User: A phenylalanine on a loop marks this site on a biotin attachment protein from Halobacteria.

The target is: MTAAIDSTAVWPDDAEDVDEGVVSNWFVREGGHVEAGETVCEIQIEKVSVDVPAPESGTLVERTVGENEEFRRGDVLGRIETES

The starting 79-residue minibinder is: MSEKFKKIAKEVHKYYAKLLRELIKEISIENYYKEELKIKREFKKWVRENFPELSEDEFNLIIYQLSRWKKGLIKKLEQ

Modelled complex:
Amino acid sequence: MTAAIDSTAVWPDDAEDVDEGVVSNWFVREGGHVEAGETVCEIQIEKVSVDVPAPESGTLVERTVGENEEFRRGDVLGRIETES
Amino acid sequence: MSEKFKKIAKEVHKYYAKLLRELIKEISIENYYKEELKIKREFKKWVRENFPELSEDEFNLIIYQLSRWKKGLIKKLEQ
């Protein structure tokens, strides 16, 4: 099964009028293991830096938005293949 | 962590701290986030060039540790 790392879930209230962000750092490589709640990447939304936690434990199988790539609010940042 | 990794992490931290101090002296906190993205890209290139022996996981751990340290620094500046 896969779980999406959703940018909407982490969008801060004080950036409601901003609909673009940049992935400034990925902290986990594609194929790396993640634990639920572990910060997997950092995004920048204008002046705000936001930690993005893994929604579930598993393997990060895709970094859908790469480092230094722009994305829109609501885009999937990556995908986790979960363990059952 | 090996002693070799710890030495590398220490040197990388010192260099990043120097880059941030120079940045903060020259621009307002308001423009900081835009310039930091550029500095992060160039900084990561410097790390890869100077410490090619770091694995991707080791590199990512160093970047994570620096990100945490930086957030503490920014909070202090905003006070």

How do they meet?

Model: The binder's helix 3 crosses that phenylalanine, target F27, and nearby charged residues, while helix 2 lies along target S24 and N25. All structures and outcomes here are computational, predicted from modelled interfaces rather than measured.

User: The start is the current lead. What does E30A/S67R do? Binder E30 grazes target K47, while S67 rests on target F27 and hydrogen-bonds to E42.

Model: The calculation strongly disfavors this mutant and finds no reliable pose. Arginine may crowd the serine's space, but either edit could be responsible.

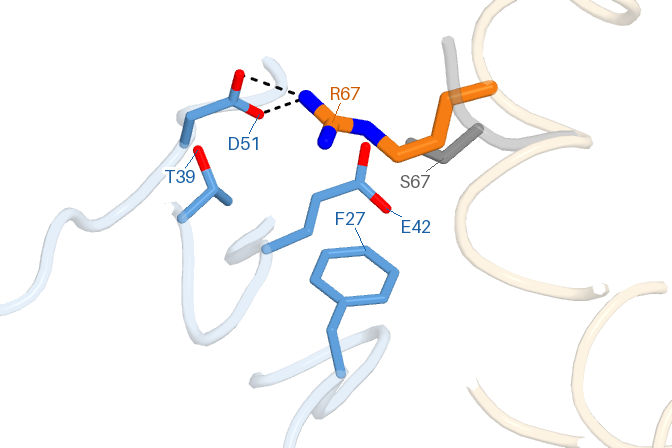
S67R near target F27, T39, E42 and D51, with the old side chain gray, the new one orange and target residues blue. Dashes in these pictures mark polar contacts in a single prediction; the text goes by what most predictions agree on, which may be fewer bonds.

User: And K71L, where the lysine forms a salt bridge with target D51?

Model: It is predicted to destabilize the complex. Leucine hardly reaches D51, and losing the charge pair is the likely cost.

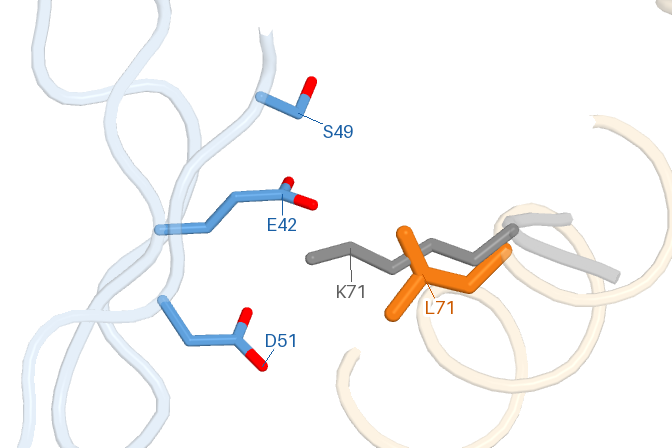
K71L beside target E42, S49 and D51.

User: Binder R41 lies against target N68, and binder R68 pairs with target D51. What about R41T/R68Y?

Model: The calculation disfavors it, leaving the pose uncertain. Tyrosine cannot keep the salt bridge, though the threonine may also contribute.

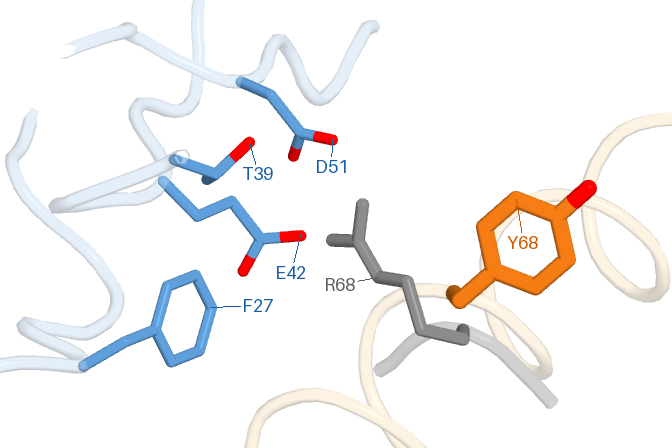
R68Y with target F27, T39, E42 and D51.

User: How does E56W fare, replacing a glutamate that leans on target R29?

Model: It is predicted to destabilize the complex, and no dependable pose emerges. An acid plausibly suits this arginine-bearing patch better than a bulky ring.

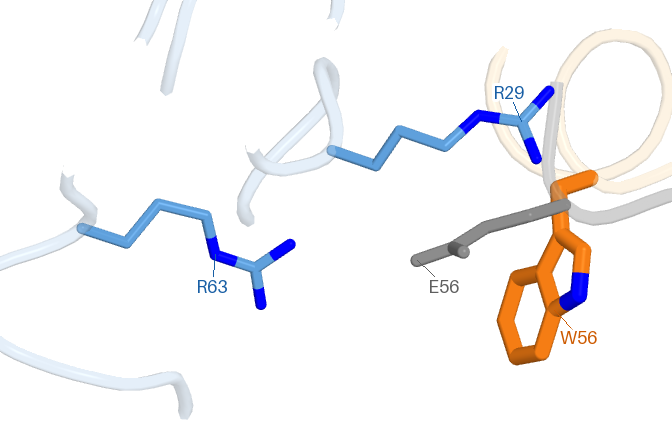
E56W near target R29 and R63.

User: On helix 2, L37 sits against target S24. What happens with L37H?

Model: This mutant is disfavored by the calculation. Histidine only brushes target N68, binder R41 loses its contact there, and binder K44 loses its hydrogen bond to the target S24 backbone. Leucine's nonpolar shape probably helps seat the helix.

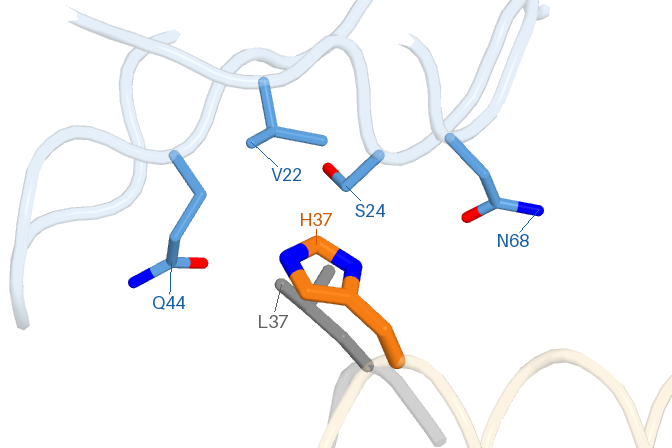
L37H among target V22, S24, Q44 and N68.

User: Binder Y33 lies across target loop residues E46 and K47. What about Y33W?

Model: It is predicted to stabilize the complex greatly and becomes the current lead. Tryptophan touches the same residues, perhaps covering more of their side-chain carbons with its larger ring. Target E42 also trades a salt bridge with binder K40 for one with binder K71.

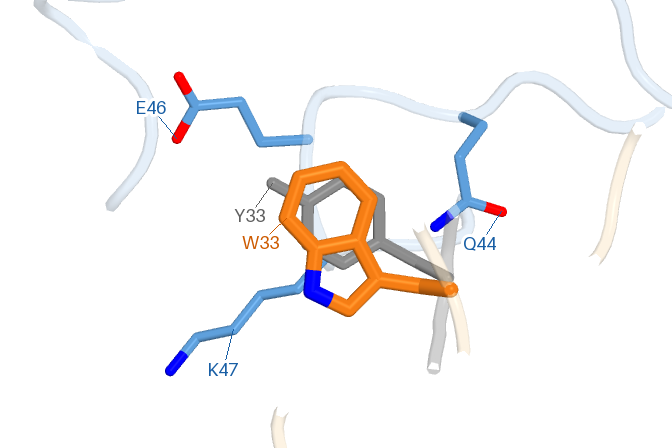
Y33W beside target Q44, E46 and K47.

User: With W33 carried forward, what does E36A do? That glutamate has no lasting target contact.

Model: The calculation heavily disfavors it. Alanine has no steady contact either. Binder L37 gains target Q44, binder K40 engages target S24 and N25, and binder K71 loses target E42. These shifts don't clearly explain so large an effect.

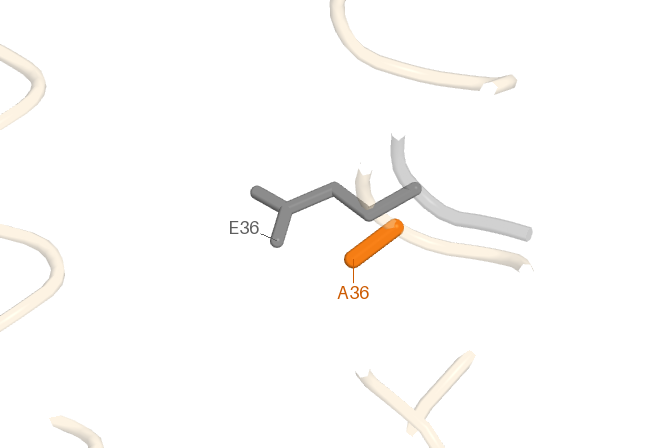
E36A, with no target residue close enough to draw.

User: Binder D57 makes a salt bridge with target R29. And D57Y?

Model: It is predicted to destabilize the complex severely, with no trustworthy pose. Neutral tyrosine cannot replace the charge pair, which may anchor this end of helix 3.

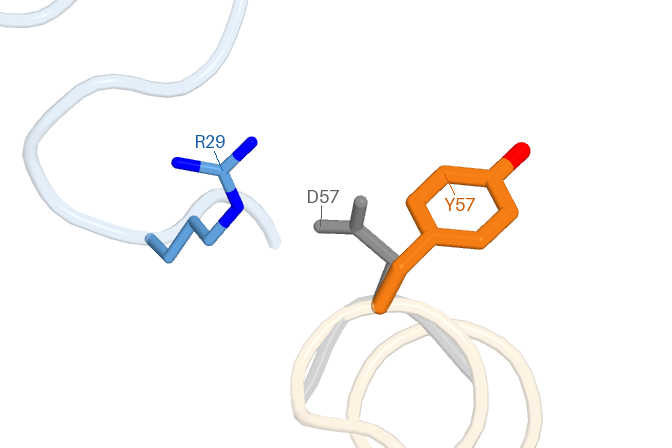
D57Y laid onto the earlier design's pose, near target R29.

User: What of D57G/I63K, changing that aspartate and an isoleucine that contacts target N25 and F27?

Model: The pair is strongly disfavored by the calculation, and its placement is unresolved. Glycine removes the acid and may loosen the helix, but its share cannot be separated from the lysine's.

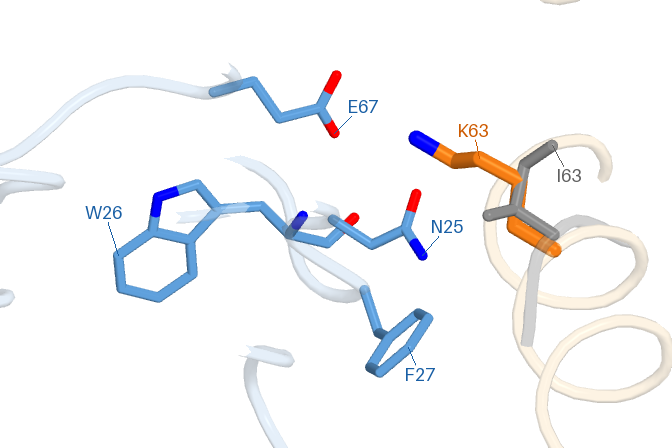
I63K laid onto the earlier design's pose, near target N25, W26, F27 and E67.

User: W33N/D57H changes the ring on target E46 and K47, along with the partner of target R29. How does it compare?

Model: A large destabilization is predicted, without a settled pose. Losing the broad ring, the negative charge or both could account for it.

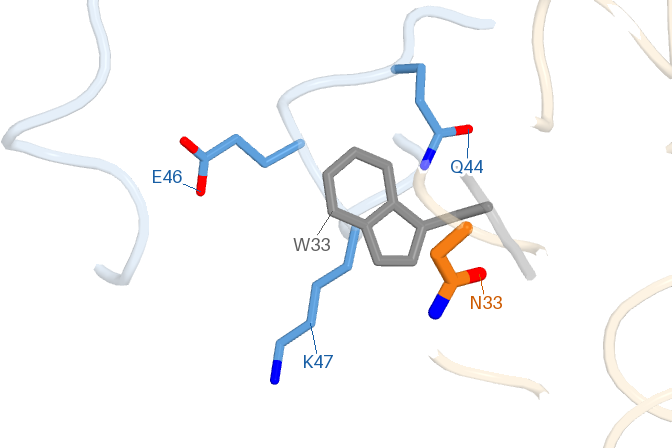
W33N laid onto the earlier design's pose, near target Q44, E46 and K47.

User: And E56L, at the glutamate resting against target R29?

Model: The calculation disfavors it, although leucine still touches R29. Since tryptophan also falls short here, charge seems to matter more than contact alone.

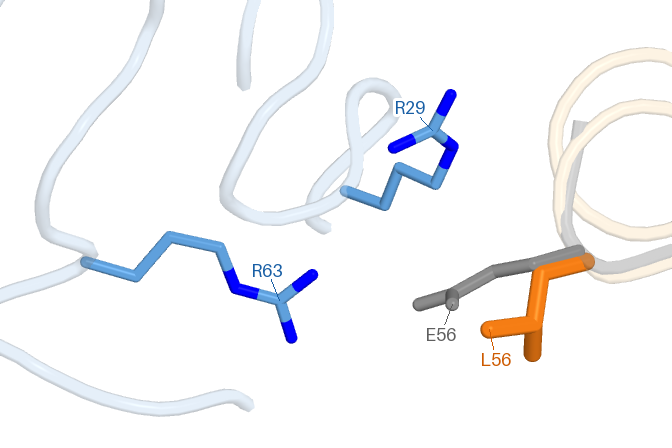
E56L beside target R29 and R63.

User: Binder R41 meets target N68, while binder K71 now bridges target E42 and D51. What does R41T/K71N do?

Model: It is predicted to destabilize the complex sharply. Threonine skims N68, and asparagine settles against target S49, hydrogen-bonding to its backbone. That probably cannot repay the lost salt bridges, though neither edit is tested alone.

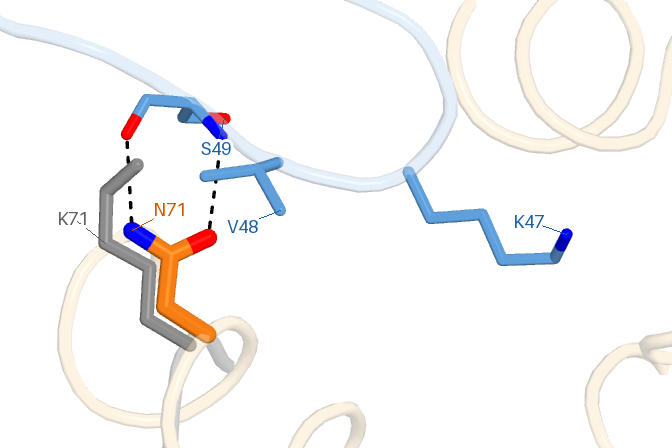
K71N near target K47, V48 and S49, with the old binder laid onto the new pose.

User: What about E30K, where the glutamate just grazes target K47?

Model: The calculation strongly disfavors it. Lysine finds no regular partner, though binder L37 gains target Q44 and binder K40 pairs with target E42. Repulsion from K47 is possible, but the contacts alone don't explain the result.

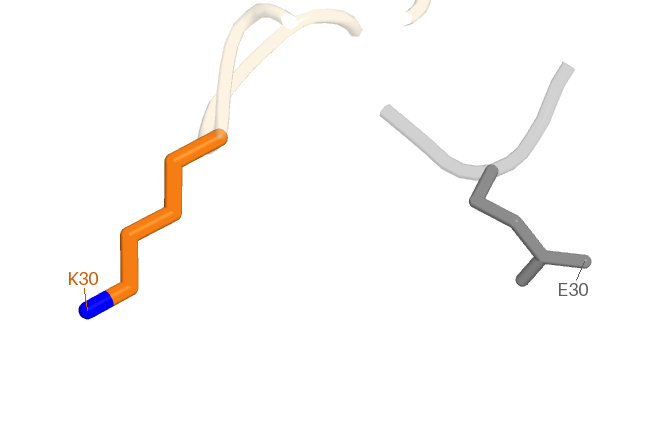
E30K, with the old binder laid onto the new pose and no target residue close enough to draw.

User: Binder S67 touches target F27 and hydrogen-bonds to E42. How does S67Y fare?

Model: It is predicted to destabilize the complex greatly. Tyrosine contacts target F27, E42 and D51, hydrogen-bonding to the last. However, the salt bridges from binder R68 to D51 and binder K71 to E42 disappear, even as binder K40 gains E42. Bulk here seems to disrupt the charged network, which would also fit the S67R mutant.

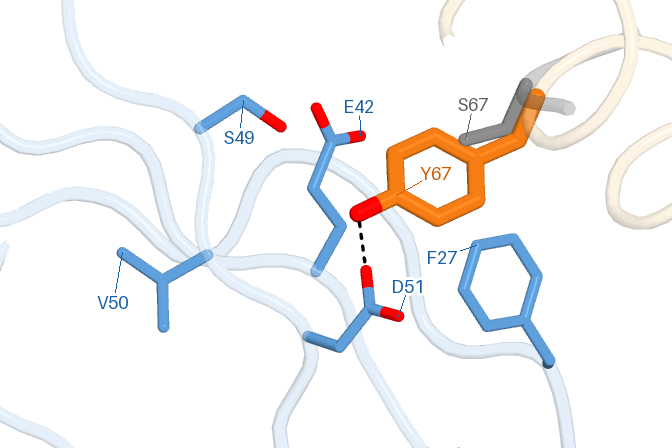
S67Y among target F27, E42, S49, V50 and D51.

User: Binder I39 has no persistent target contact, and K40 only brushes target S24, N25 and E42. What about I39F/K40N?

Model: This mutant is favored by the calculation and becomes the current lead. Asparagine hydrogen-bonds to N25 and the S24 backbone, while phenylalanine makes no steady contact. Binder E36 and L37 both engage target Q44, and binder I63 leaves target F27. The short amide plausibly fits these polar strand residues better than lysine, but neither edit can take sole credit.

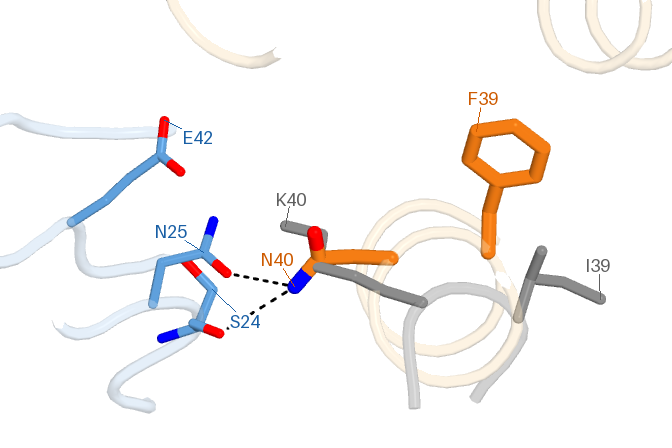
K40N and I39F with target S24, N25 and E42.

User: Keeping those edits, what does R41L do? The arginine now has only a glancing contact with target N68.

Model: Predicted stability is essentially unchanged, so the current lead stays. Leucine's contact is equally faint, suggesting this position contributes little here.

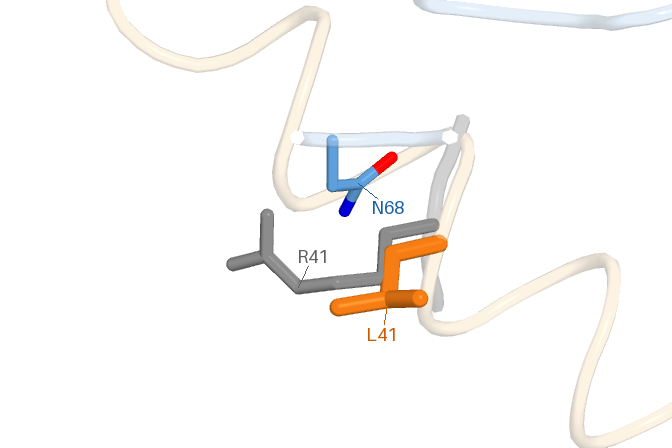
R41L near target N68.

User: Binder Y64 covers target F27 and T39, while K71 pairs with target E42 and D51 and hydrogen-bonds to S49. And Y64V/K71I?

Model: The calculation heavily disfavors it and cannot place the binder reliably. Losing the ring or the charge could be responsible, and both replacements are beta-branched, a shape helices accommodate less readily.

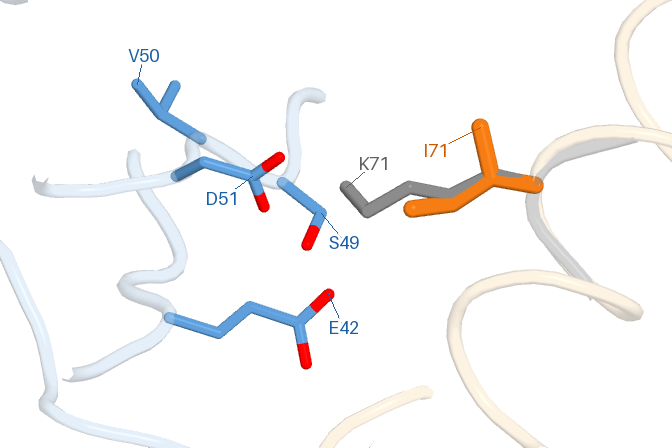
K71I laid onto the earlier design's pose, near target E42, S49, V50 and D51.

User: Binder E36 now hydrogen-bonds to target Q44, and I63 rests on target N25. What does E36V/I63K do?

Model: It is predicted to destabilize the complex. Valine touches Q44 without the hydrogen bond. Lysine contacts target F27, bonds to the W26 backbone and pairs with E67. On helix 2, W33 trades target K47 for V22 and E70, Y32 picks up K47, and L37 loses target S24 and Q44. That rearrangement may outweigh the lysine's gains, though the edits' effects aren't separable.

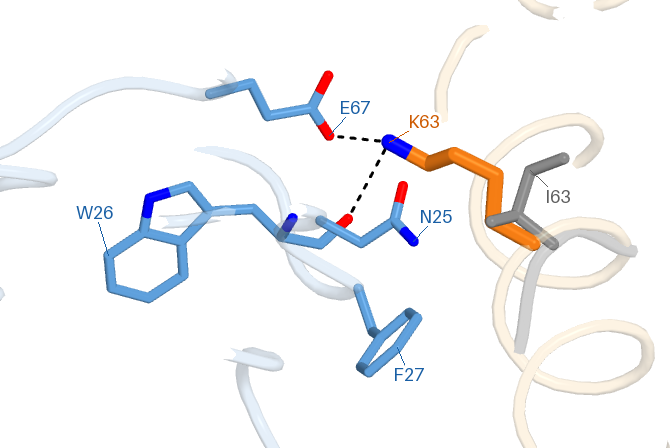
I63K among target N25, W26, F27 and E67.

User: Which design comes out best overall?

Model: The one carrying Y33W/I39F/K40N, which the calculation strongly favors over the start and models with a confident interface.

Its sequence is: MSEKFKKIAKEVHKYYAKLLRELIKEISIENYWKEELKFNREFKKWVRENFPELSEDEFNLIIYQLSRWKKGLIKKLEQ

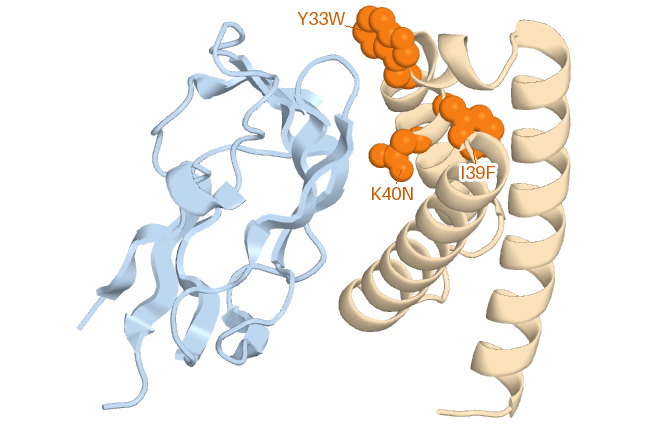
The final complex, with the target pale blue, the binder pale orange and side chains that differ from the start as orange spheres.

User: What does this target want from a binder?

Model: On helix 2, the predictions favor tryptophan at 33 against target E46 and K47, and leucine at 37 against target V22, S24 and Q44. Binder N40, favored together with F39, joins K44 in hydrogen-bonding to target S24 and N25.

On helix 3, they favor matching charges: acids at 56 and 57 facing target R29 and R63, and lysine at 71 facing target E42 and D51, alongside binder R68 and K70. Between these patches, binder N60, Y64 and a small S67 surround target F27.

The predictions argue against bulk at 67, histidine at 37 and removing the charge at 56, 57 or 71. They also favor keeping binder E30 and E36, whose sparse contacts understate their computed importance.